# A minibinder for a Parasutterella DUF3846 protein

A methionine sits on a strand of our target, a DUF3846 domain-containing protein from Parasutterella, and the starting 66-residue minibinder gathers phenylalanines around it. The structures and effects on binding described here all come from computation, not experiment.

Target: MNQILAVLVTLDPDKSSRVIAREVVFDGTLAEMYRLIDCDTVEHIPLKLSNETVDVFVDEWGRFSSKPLMVITRRLMVFGNALMTQTGAEGEAVSLSDSARREISYLADEYHEITEGEEAGE

Starting binder: SKREIRREFAEALAELLREYPDDLEVVFSGSYFEFDDEDAEKLIKKLRKLGNDYLVDLFEEFMEAQ

That methionine is M77. The binder's F9, F33, F35 and F62 rest against it, its first helix covers target L69 and V71, and its loop pairs backbone to backbone with target R75 and M77. Each step modifies the parent, meaning the best design so far.

## The first helix and the loop's surroundings

Step 1, R3→K/A10→I/E34→Y, is predicted to be affinity-reducing. In the parent, binder R3 lies near the like-charged target R18, A10 touches target L69, and E34 grazes the site. The variant cannot be placed reliably, so contacts offer no explanation.

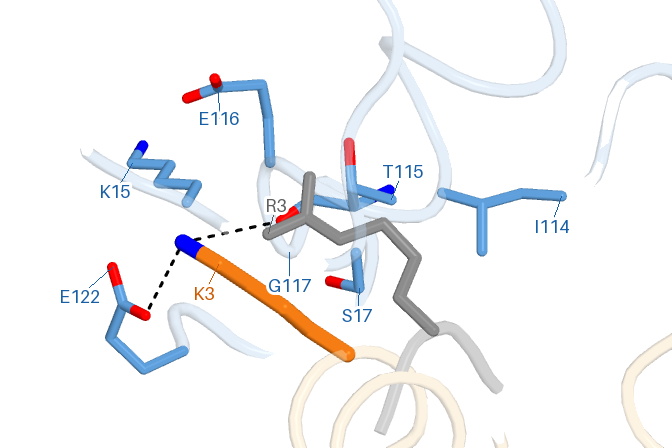
R3→K near target K15, S17 and E116, with the old side chain gray, the new one orange and target residues blue. The close-ups each come from a single predicted structure, whose polar contacts are dashed; only those that persist from model to model count as bonds in the text.

In step 2, E25→S, the modelled hold on the target is firmer than the parent's. The glutamate, in helix 2, had no lasting contact; the serine just brushes target R63, while binder F28 gains target F79. A smaller side chain may let this face settle closer. S25 stays.

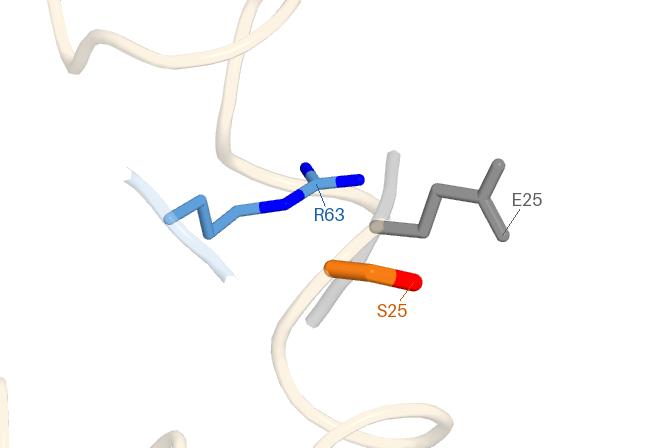
E25→S beside target R63.

Step 3 introduces R3→K/E34→Y/F62→H, which sharply decreases predicted affinity. The parent's R3 meets target S17 and R18, its E34 meets L76, and its F62 meets V71 and M77. No dependable complex emerges, and no single substitution can be blamed.

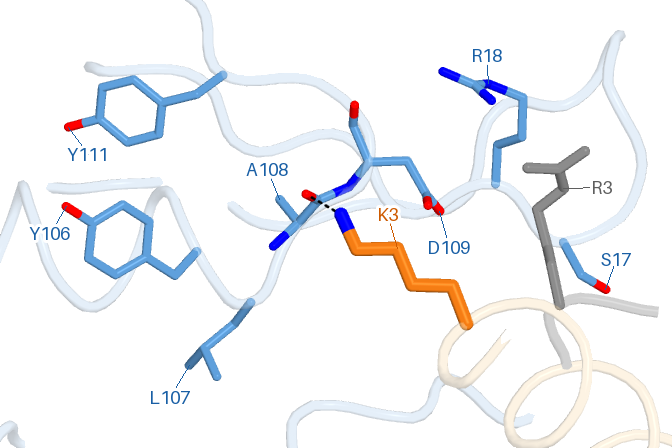
R3→K with target S17, R18 and residues from Y106 to Y111.

Step 4, E34→Y/D39→T/F62→H, is expected to leave the binder better able to bind. Y34 lies against target R75 as well as L76. In helix 4, H62 gives up target V71 but keeps M77 and hydrogen-bonds to the backbone of R74, which a phenylalanine side chain cannot do. Position 39 has no steady contact before or after. All three carry forward, with credit unassigned.

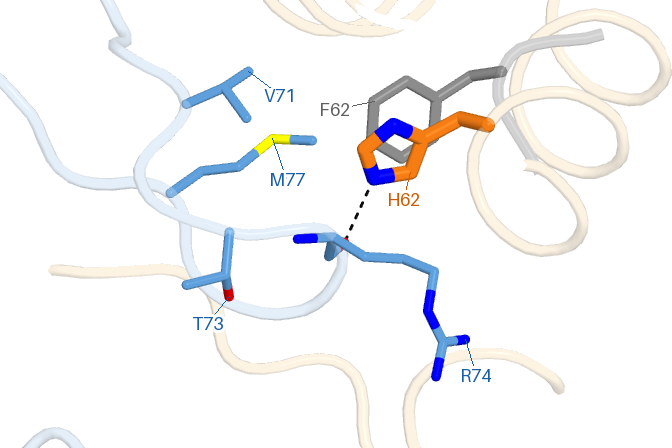
F62→H among target V71, T73, R74 and M77.

## Beside target V71 and R74

For step 5, R6→N, estimated affinity is far below the parent's. Binder R6 lay against target V71, whereas asparagine touches Y111 instead. A short polar amide may be a poor cover for the valine.

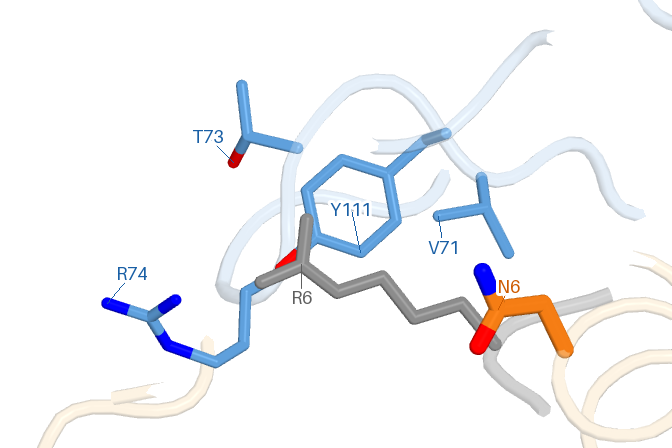
R6→N near target V71, R74 and Y111.

Step 6 evaluates H62→W, and the result is a much looser binder by prediction. Tryptophan still touches target R74 but loses the backbone hydrogen bond and M77, and binder M63 leaves target R74 and R75. The larger ring probably does not fit.

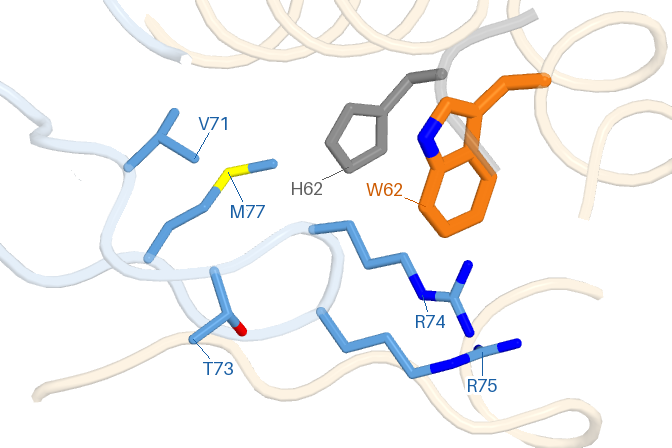
H62→W with target V71, R74, R75 and M77.

## Around target R63

Step 7, L17→N, is computed to be affinity-enhancing. The binder's leucine, in helix 1, only grazed target R63 and F79. Asparagine hydrogen-bonds to both the side chain and backbone of R63, and binder S25 and the P21 backbone bond to it too. These polar contacts apparently outweigh some lost packing on target L69 and V71. N17 joins the parent.

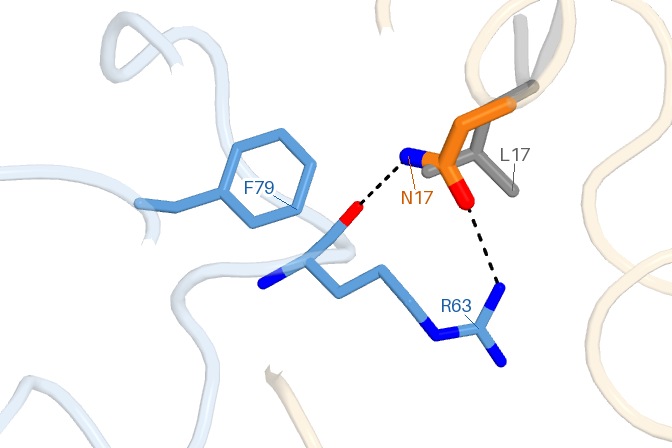
L17→N by target R63 and F79, with the old binder laid onto the new pose.

With S31→T in step 8, the predicted grip is neither firmer nor looser. Threonine keeps a hydroxyl and the hydrogen bonds to target E43 and the E60 backbone, though not the one to D59. The extra methyl seems tolerated, but the parent keeps serine.

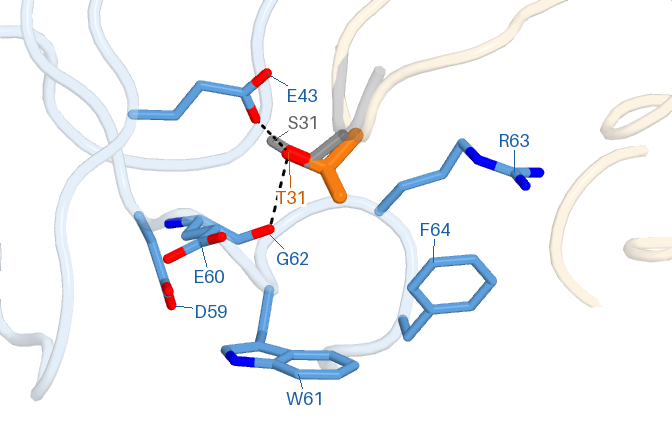
S31→T among target E43, D59, E60 and R63.

## The hydrophobic patch and its polar border

Introducing A10→M in step 9 greatly lowers predicted affinity. Binder A10 sits directly against target M77, and the variant finds no trustworthy placement. Methionine is plausibly too long for the gap.

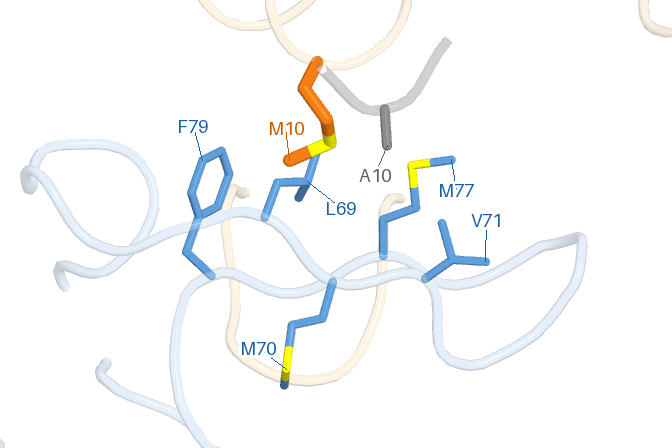
A10→M near target L69, V71, M77 and F79, with the variant laid onto the parent's pose.

Step 10, R3→F/A10→V/S31→E, should leave the binder far less able to bind, according to the prediction. In the parent, these positions touch target E113, M77 and the acidic pair E43 and E60, respectively. The variant's placement is uncertain. Charge repulsion at binder position 31 and crowding at 10 are both plausible, but neither is isolated.

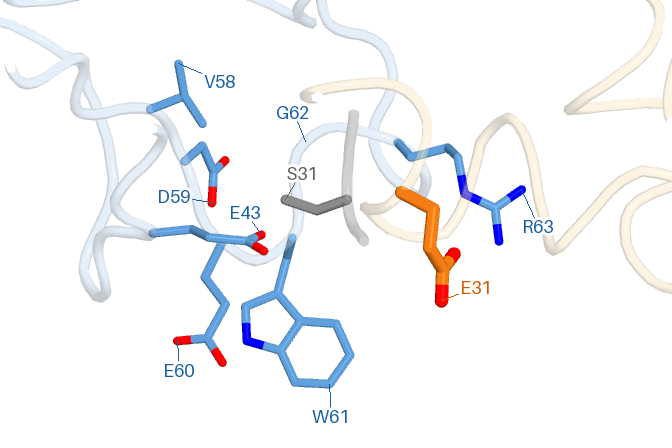
S31→E near target E43, D59 and E60, with the variant laid onto the parent's pose.

In step 11, N17→M, affinity is estimated to be lower than the parent's. Methionine makes no lasting contact, and the hydrogen bonds to target R63 from binder positions 17, 21 and 25 vanish. Like the earlier leucine, it offers the arginine no good polar partner.

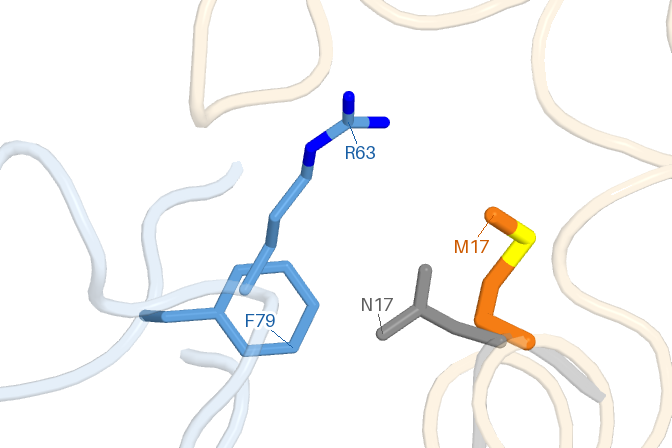
N17→M beside target R63 and F79.

Step 12 tests L24→E/F33→V/M63→Q, giving a far weaker predicted binder. The binder shifts on the target. Its V33 retains target M77 and F79 but no longer reaches L69 or R63. Position 24 loses its faint touch on target R63, and binder Q63 only skims R74, where methionine engaged R74 and R75. Any of these could contribute.

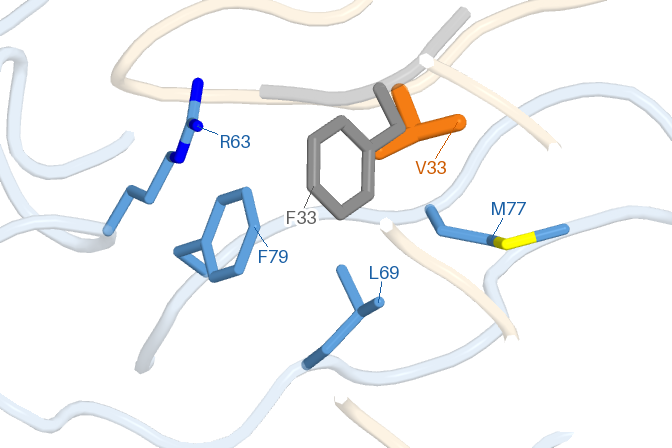
F33→V with target R63, L69, M77 and F79.

Step 13, F33→R, is classed as strongly affinity-reducing in the model. The backbone bond to target M77 survives, but the ring's packing against R63, L69, M77 and F79 is gone. This isolates binder position 33: a charged chain seems a poor filler for a largely greasy hollow.

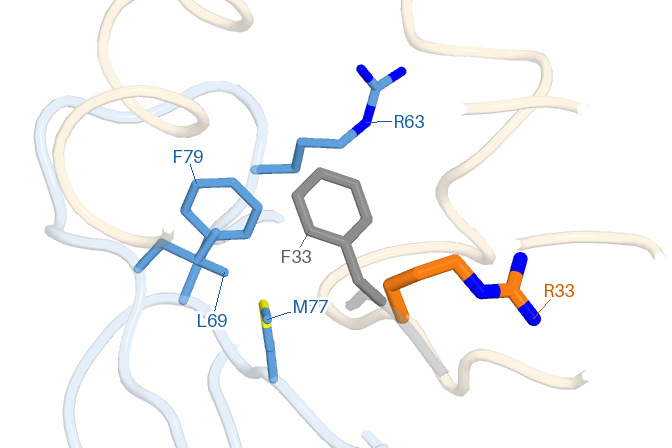
F33→R facing target R63, L69, M77 and F79.

## Along the first helix and the rim

Against the parent, step 14's R3→K/R6→A/N17→D takes a firmer predicted hold. Binder position 3 moves from target E113 to E110 and Y111, and hydrogen-bonds to the backbones of D109 and H112. A6 nestles against target V71 and Y111, where arginine only skimmed R74. D17 forms a salt bridge with target R63, and binder K2 gains one with E110, although S31 loses some bonds to the target backbone.

All three substitutions are kept. R3→K also appeared in two losing combinations, so its value may depend on context, or its companions may supply the gain.

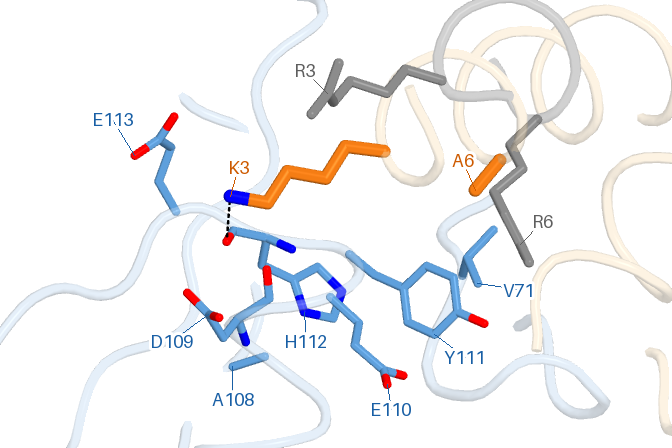
R3→K and R6→A with target V71 and the stretch from A108 to E113.

Introducing R7→E in step 15 leaves predicted affinity about unchanged. Arginine touched target S17; glutamate merely brushes Y111, and binder K3 loses its bond to target H112. Tolerance of a charge reversal suggests a peripheral position. R7 remains.

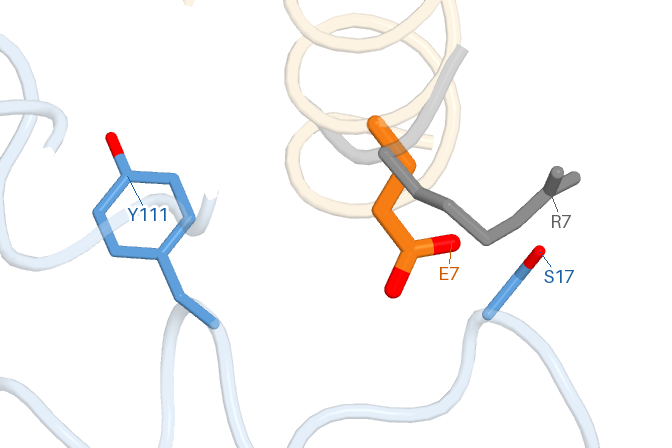
R7→E near target S17 and Y111.

Step 16, D37→Q, is expected to leave the binder about as able to bind. Helix 3 loses its salt bridge with target R75, while binder R7 gains one with target E113. The changes may offset each other, and D37 is retained.

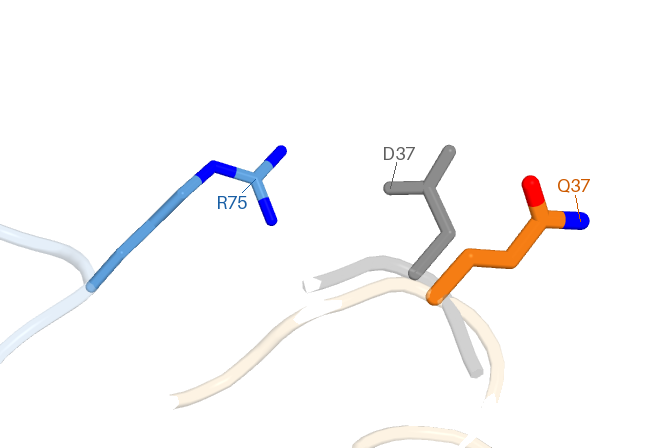
D37→Q beside target R75.

For step 17, A10→I, estimated affinity falls below the parent's. Isoleucine touches target V71 and M77 in addition to alanine's L69, yet binder A6 loses V71 and D37 loses its salt bridge. The added bulk may wedge the helix away.

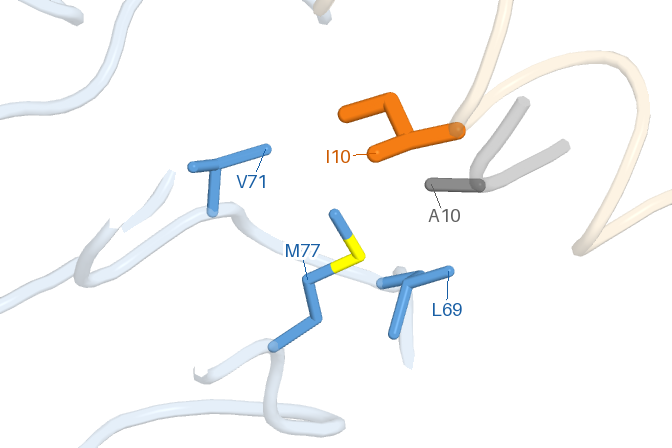
A10→I against target L69, V71 and M77.

Step 18 evaluates F9→Y, and the computed result is a much looser binder. Either ring rests on target M77, but binder H62 loses that contact in the variant. The added hydroxyl may disturb this snug cluster, though the contacts explain little of so large a drop.

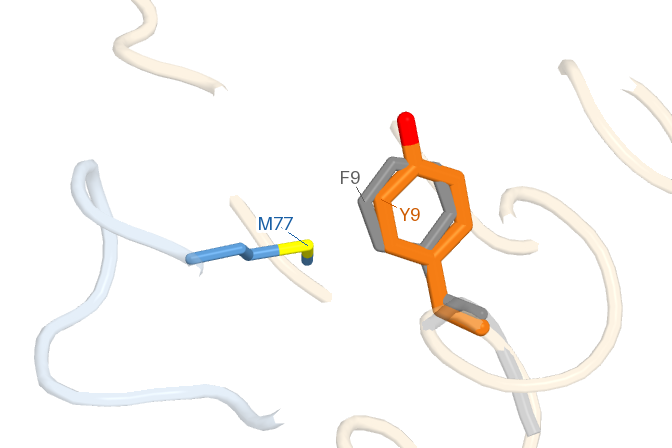
F9→Y on target M77.

## The whole interface

The best design is the one from step 14, carrying R3→K/R6→A/L17→D/E25→S/E34→Y/D39→T/F62→H relative to the start. It is predicted to bind far better, with a confidently modelled interface.

Final binder: SKKEIAREFAEALAELDREYPDDLSVVFSGSYFYFDDETAEKLIKKLRKLGNDYLVDLFEEHMEAQ

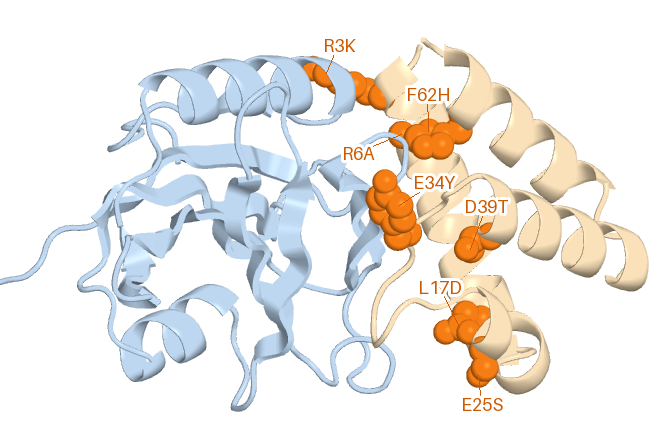
The final complex, with the target pale blue, the binder pale orange and side chains that differ from the start as orange spheres.

The predictions favor a close hydrophobic fit over target L69, V71, M77 and F79: phenylalanine at binder positions 9 and 33, alanine at 10, and a loop that pairs with the target strand, flanked here by Y32, Y34 and F35. They disfavor a larger residue at 10, tyrosine at 9 and arginine at 33.

Around that core, they favor polar partners. Target R63 suits asparagine or aspartate at binder position 17, rather than leucine or methionine, with serine at 25. Target E43 accepts serine or threonine at 31, and the R74 backbone suits histidine at 62, but not tryptophan. Near target Y111, binder K3 and A6 are supported only as part of a combination, while asparagine at 6 is best avoided. Binder positions 7 and 37 appear more forgiving.